# A minibinder against the strand and helix surface of rat CXCL5

The binder covered a surface of rat C-X-C motif chemokine 5 (CXCL5) where an exposed β-strand edge lies beside the hydrophobic face of a helix. In the 67-residue starting design, the binder's second strand paired with that edge, while its first helix and first strand lay against the target helix and the loop after it.

Target sequence: APFSAMVATELRCVCLTLAPRINPKMIANLEVIPAGPHCPKVEVIAKLKNQKDNVCLDPQAPLIKKVIQKILGSENKKTKRNALALVRSASTQ

Starting binder sequence: MRVRVTAEPLSGGPRRELEDLTSREKRELMLLMLGTPEERERLRRRNPRLARLAKQYRFIFDIEDDN

In silico complex, binder last:
Amino acid sequence: APFSAMVATELRCVCLTLAPRINPKMIANLEVIPAGPHCPKVEVIAKLKNQKDNVCLDPQAPLIKKVIQKILGSENKKTKRNALALVRSASTQ
Amino acid sequence: MRVRVTAEPLSGGPRRELEDLTSREKRELMLLMLGTPEERERLRRRNPRLARLAKQYRFIFDIEDDN
Repeated sequence: APFSAMVATELRCVCLTLAPRINPKMIANLEVIPAGPHCPKVEVIAKLKNQKDNVCLDPQAPLIKKVIQKILGSENKKTKRNALALVRSASTQ
Repeated sequence: MRVRVTAEPLSGGPRRELEDLTSREKRELMLLMLGTPEERERLRRRNPRLARLAKQYRFIFDIEDDN
């Protein structure tokens, strides 16, 4: 009887489908899971601000660069400190 | 706006917040995971410690809009 194959091929990827589009300003957080033994692909999961559902993004889509830039560019505004009192912080390189 | 980074070991250990990352290191971390092969190779050479972490943890980047 050829039924003994208890398939242990467990694909434990979190993402079943990928959203082709997302509004970056709707993202509350971004989770990045590197490739590993259970999922051979890097996974990017966005949690949206106005709903509980998660949305998976294609890590190779051109959109991902815009999402990264939006998130990290916004943080740059936070680091705008006045360094006038710091004498040795004036490096021009 | 702030970006808080939490790391969770793929091996199943406890989750921990990474409070000491600069904005540059946060960008490098994302690019180590999501960049082109050329970007990833360049960053691996430039920051091998961060590259090692990028392979062993999943990362959560929480965006905090309100102060």

All structures and binding outcomes described here were computed, not measured. At each step, a script applied several swaps to the baseline, the best design up to that point, and the variant was compared with it. Swaps were carried forward only where stated.

## The paired strand and the binder's first helix

For K26H+F59I+I60F, in step 1, the model expected binding to fall. Binder Lys26 had formed a salt bridge with target Glu75, which the shorter, largely neutral histidine hardly reached. Binder Ile59 kept the backbone hydrogen bond to target Val32, while Phe60 touched target Glu31 but no longer Asn29. The lost charge pair was a plausible cause, though it was not isolated.

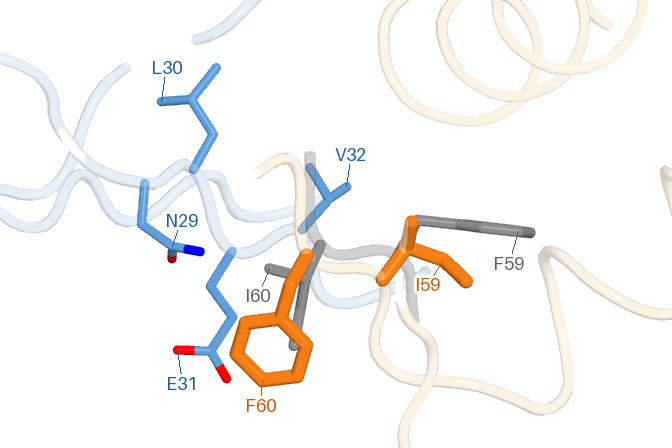
Swaps I60F and F59I are shown near target Asn29, Glu31 and Val32, with old side chains gray, new ones orange and target residues blue. The close-ups each come from a single predicted structure, whose polar contacts are dashed; the description keeps to bonds found in a majority of the models.

The L34M+G35Y+A54W variant of step 2 was predicted to bind slightly less avidly than the baseline. Binder Leu34 had nestled among target Val32, Val44, Ile64 and Ile68, whereas methionine lay against Lys65, Ile68 and Leu86. Binder Met34 and Tyr35 made backbone hydrogen bonds to target Gln60, and Trp54, in the third helix, covered target Val32, Pro34 and Val42. The binder shifted, suggesting that the added bulk displaced the fit without improving it.

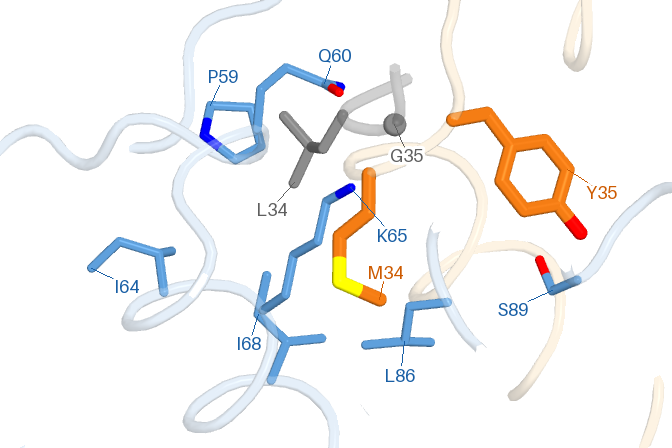
Swaps L34M and G35Y are shown with target Gln60, Lys65, Ile68 and Leu86.

Following M30F+L32F, in step 3, predicted binding was about as strong as before. Binder Met30 had rested on Ile68, Ile71 and Leu72 of the target helix. Phenylalanine kept Ile68 and reached target Leu30, Val32, Val44 and Ile64, while binder Leu34 lost both valines, so hydrophobic contact seemed merely redistributed. Binder position 32 stayed clear of the target.

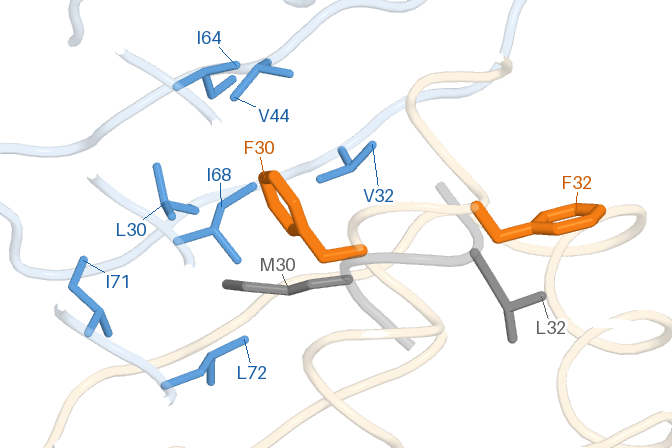
Swaps M30F and L32F are shown with target Val32, Val44, Ile68 and Leu72.

In step 4, S23R+M30L was expected to leave the complex essentially unchanged. Binder position 23 traded a hydrogen bond to target Glu75 for one to the Ser74 backbone. Leucine at binder position 30 retained only target Ile68, suggesting that this site tolerated differently shaped hydrophobic side chains.

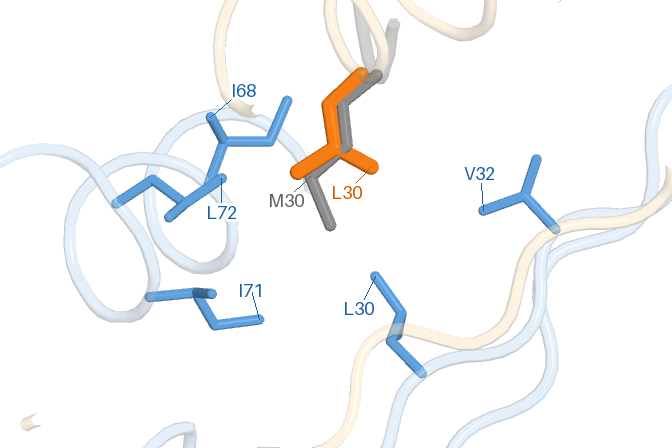
Swap M30L is shown with target Ile68, Ile71 and Leu72.

For L34V+G35M+K55F, in step 5, the model expected binding to hold. The smaller binder Val34 left leucine's hydrophobic cluster, touching target Pro59 and making a backbone hydrogen bond to Gln60 as the binder shifted. These contacts may have offset the loss. Binder Met35 and Phe55 only grazed the target.

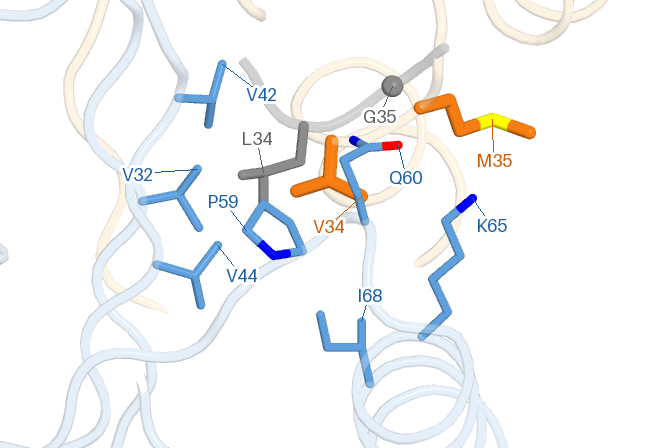
Swaps L34V and G35M are shown with target Val32, Val44, Pro59 and Gln60.

## Along the target's strand edge

The T36D+I63E variant of step 6 was predicted to bind about as well as the baseline. Binder Ile63 had contacted target Ile27, Ala28 and Ile71 and paired with the Ala28 backbone; glutamate instead formed a salt bridge with target Lys70. Asp36, in a binder loop, paired with target Lys65. However, binder Glu39 and Asp65 lost their bridges to target Lys65 and Lys49, so gains and losses may have cancelled.

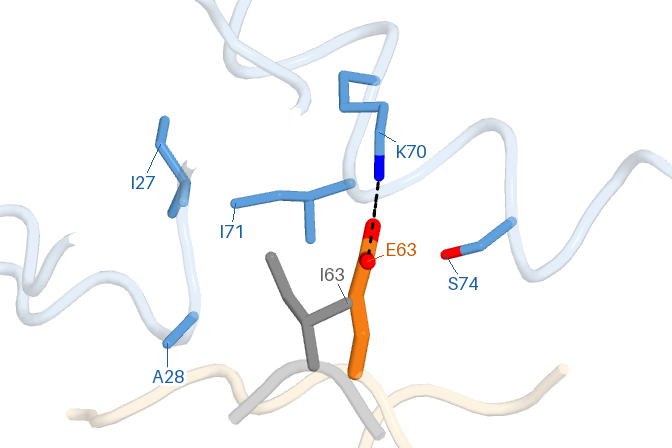
Swap I63E is shown with target Ile27, Ala28, Lys70 and Ile71.

Following F59I+F61Y, in step 7, predicted binding was slightly stronger, and the variant became the baseline. Binder positions 59 and 61 kept their backbone hydrogen bonds to target Val32 and Leu30, respectively. Tyrosine lacked phenylalanine's contact with target Val32, and binder Glu39 lost its bridge to target Lys65. The contacts did not explain the gain.

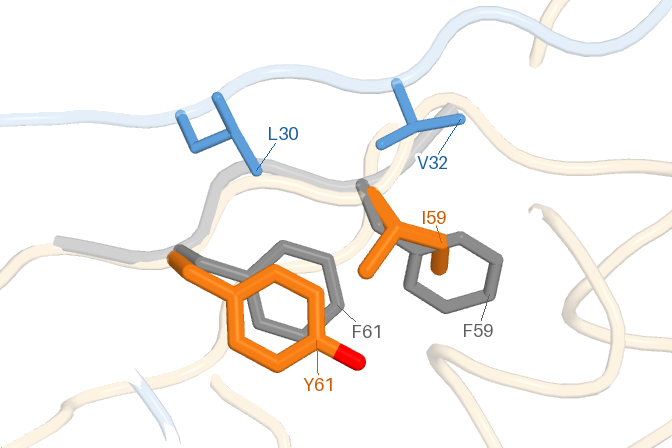
Swaps F61Y and F59I are shown with target Leu30 and Val32.

In step 8, I60H+Y61W+D65W was expected to weaken the complex. Binder His60 still touched target Glu31, and Trp61 added side-chain contact with target Leu30. Binder Trp65 replaced the salt bridge to target Lys49 with packing against Lys25, Lys49 and Lys70 and a hydrogen bond to the Ile27 backbone. Binder Ile63 lost its packing against target Ala28, so the large rings may have disturbed the seating of the strand.

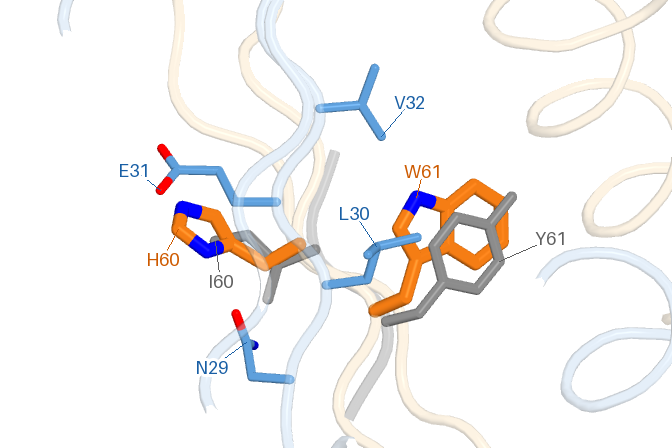
Swaps Y61W and I60H are shown with target Asn29, Leu30, Glu31 and Val32.

For R2T+I59Y, in step 9, the model expected binding to fall. Binder Arg2 had only brushed target Glu75, and threonine made no lasting contact. Binder Tyr59 preserved the backbone bond to target Val32, while Ile63 again eased away from target Ala28. An aromatic ring may have suited position 59 less than β-branched isoleucine, but the contacts offered little evidence.

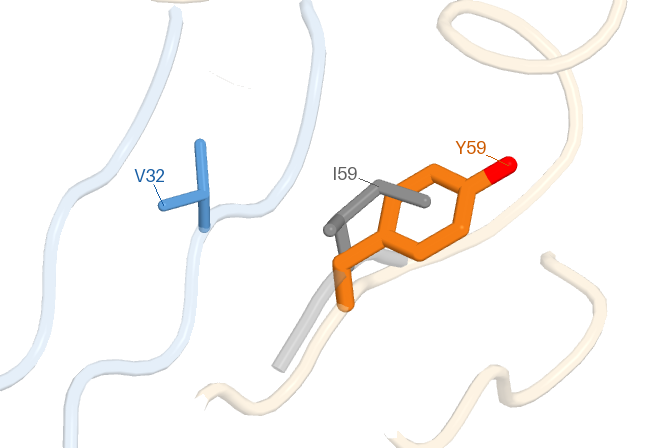
Swap I59Y is shown with target Val32.

The I59Y+I63L+D65Q variant of step 10 was predicted to bind less avidly than the baseline. Binder Tyr59 and Leu63 maintained the backbone pairing, although leucine no longer packed against target Ala28. Binder Gln65 exchanged the salt bridge for hydrogen bonds to target Lys49 and the backbone of Ile27 and Ala28. This second decline with Tyr59 added to the suspicion against it without isolating it.

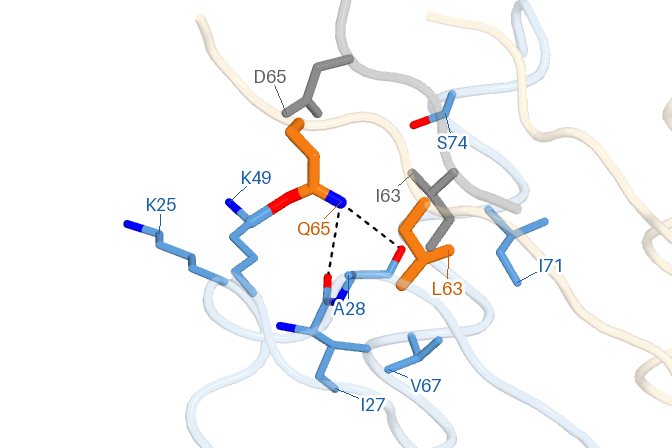
Swaps I63L and D65Q are shown with target Ile27, Ala28, Lys49 and Ile71.

Following R24E+Y61F, in step 11, the binder was modelled to bind about as strongly as before. Binder position 24 made no sustained contact with either charge, and Phe61 regained target Val32, so the tyrosine hydroxyl appeared dispensable. Binder Ile63 lost its packing against target Ala28 here too, making that loss an unlikely sole cause of the earlier declines.

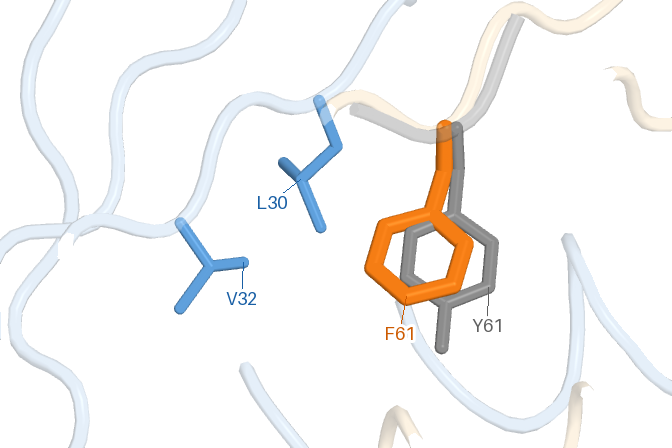
Swap Y61F is shown with target Leu30 and Val32.

In step 12, R2K+M30F+Y61F was expected to leave the complex about as stable. Binder Lys2, like arginine, scarcely reached target Glu75, and Phe61 again met target Val32. Binder Phe30 touched only target Ile68, where methionine had also reached Leu30 and Ile71. Once more, a ring at position 30 brought no evident advantage.

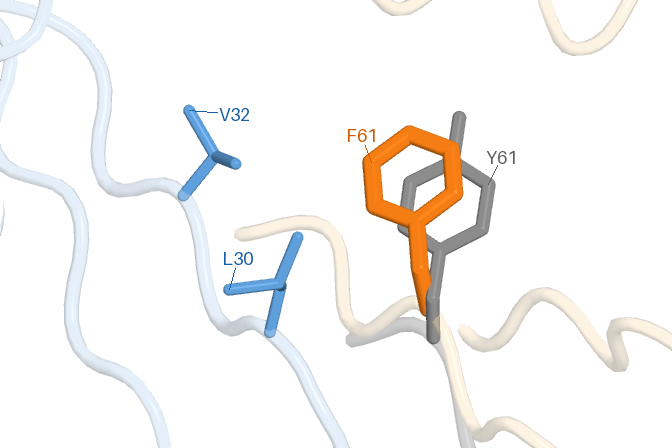
Target Leu30 and Val32 are shown beside swap Y61F.

For R2W+I59M+Y61V, in step 13, the model expected binding to drop. Binder Met59 and Val61 kept their backbone bonds, and Trp2 lay against target Lys78 and Arg81. However, binder Val3 and Met30 lost target Ile71 and Ile68, respectively, and binder Lys26 approached the like-charged target Lys78. Poorer hydrophobic packing and repulsion may have outweighed the new peripheral contacts.

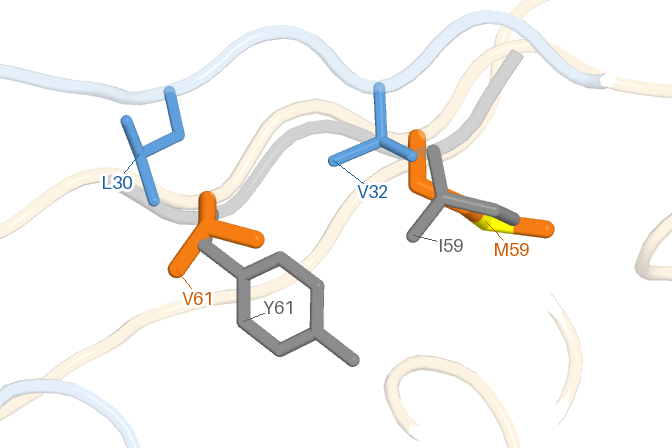
Swaps Y61V and I59M are shown with target Leu30 and Val32.

## The end of the target helix and the surrounding loops

The V3D+S23Y+R58I variant of step 14 was predicted to bind far less avidly than the baseline. Val3, in the binder's first strand, had sat against target Ile71 and Glu75, and aspartate abandoned both, probably because a carboxylate suits neither a hydrophobic nor an acidic neighbor. Binder Tyr23 touched target Glu75 without serine's hydrogen bond. Binder Ile58 lost arginine's salt bridge to target Glu31, kept Ile33 and paired with Val87. The binder shifted, and the damage could not be assigned to one swap.

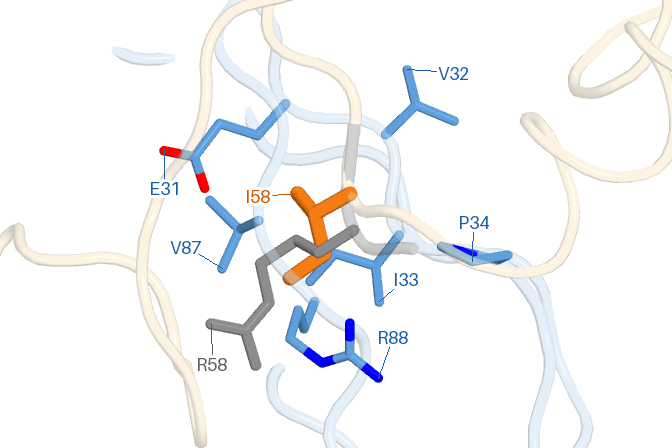
Swap R58I is shown with target Glu31, Ile33 and Val87.

Following R2S+Y57M, in step 15, computed binding stayed about the same. Before and after, binder position 2 only skimmed target Glu75, as position 57 did target Val32 and Pro34. Such marginal contact probably explained the tolerance.

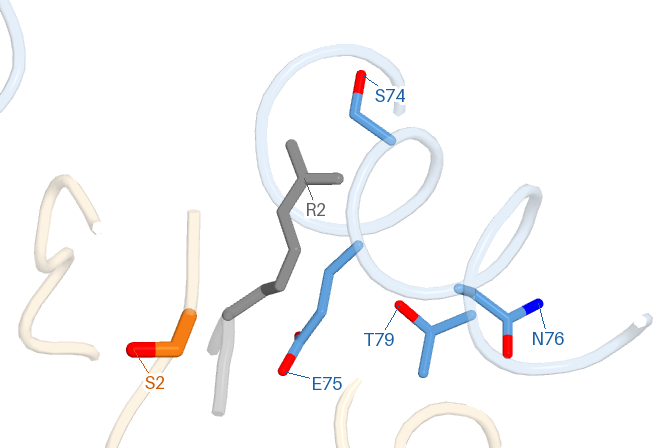
Swap R2S is shown with target Ser74, Glu75 and Asn76.

In step 16, V3I+S23A+K55R was expected to strengthen the complex, and the variant became the baseline. Binder Ile3 kept target Ile71 and Glu75, reached Leu72 and added a backbone hydrogen bond to Glu75. Binder Ala23 gave up serine's bond to that glutamate, and Arg55 remained marginal. Binder Met30 also gained target Val32, while Leu34 exchanged it for target Val42 and Pro59. A fuller fit of isoleucine against the helix was a likely contributor, though it was not tested alone.

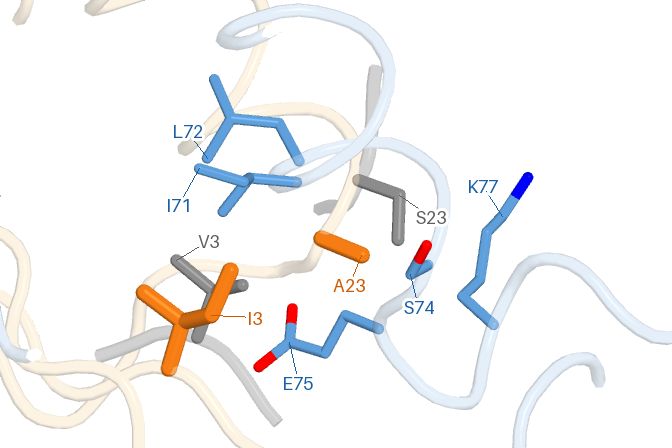
Swaps V3I and S23A are shown with target Ile71, Leu72 and Glu75.

For M1P+R27M, in step 17, the model expected little change in binding. Binder position 1 traded contact with target Ile71 and Ser74 for a backbone hydrogen bond to Thr79. Binder Met27 kept target Leu72 and added Gln69, suggesting that methionine could stand in for arginine's aliphatic stem.

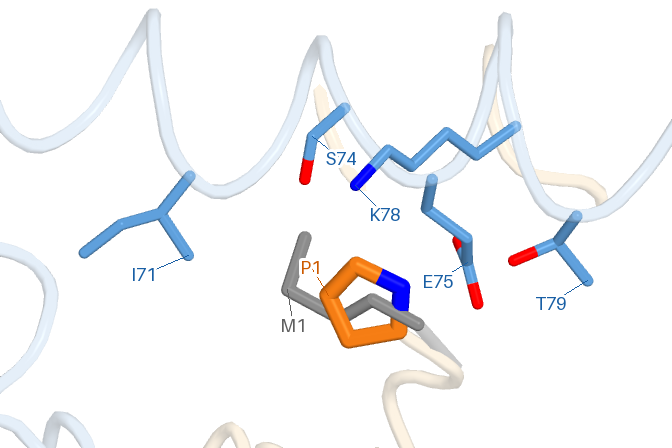
Swap M1P is shown with target Ile71, Ser74 and Thr79.

The L34I+Q56E+I60T variant of step 18 was predicted to bind slightly more avidly and became the baseline. Binder Ile34 left target Val42 and Val44, kept Pro59 and gained a backbone hydrogen bond to Gln60. Binder Thr60 retained target Asn29 but not Glu31, and position 56 stayed off the interface. Threonine, polar and strand-favoring, may have suited its polar neighbors, but its share of the gain was unresolved.

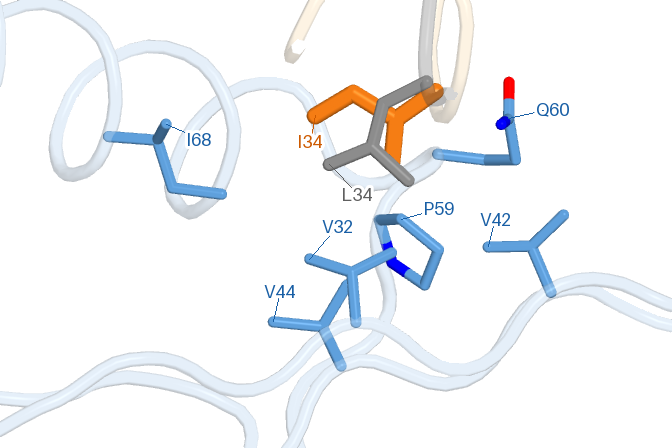
Swap L34I is shown with target Val42, Val44, Pro59 and Gln60.

## The whole interface

The best design overall combined F59I+F61Y, V3I+S23A+K55R and L34I+Q56E+I60T. It was predicted to bind far better than the starting design, and its interface was modelled with confidence.

Final binder sequence: MRIRVTAEPLSGGPRRELEDLTAREKRELMLLMIGTPEERERLRRRNPRLARLAREYRITYDIEDDN

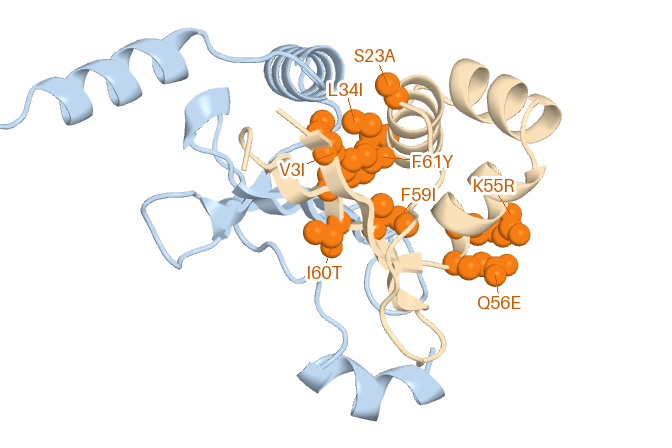
The final complex is shown with the target pale blue, the binder pale orange and the side chains that differ from the start as orange spheres.

The predictions favored a binder strand paired through positions 59, 61 and 63 with the backbone of target Val32, Leu30 and Ala28. Isoleucine at 59 and 63, threonine at 60, and tyrosine or phenylalanine at 61 suited this strand. They also favored hydrophobic cover for target Ile68, Ile71 and Leu72, supplied chiefly by binder Ile3 and Met30, with a branched aliphatic residue at 34 beside target Pro59. Positive side chains at binder positions 26 and 58 complemented target Glu75 and Glu31.

The predictions disfavored variants that removed those positive side chains, put an acid at binder position 3, placed tyrosine or methionine at 59, or loaded positions 61 and 65 with tryptophan. Because swaps always came in groups, each caution remained an inference. Extra peripheral contact from bulky side chains was not enough to improve predicted binding.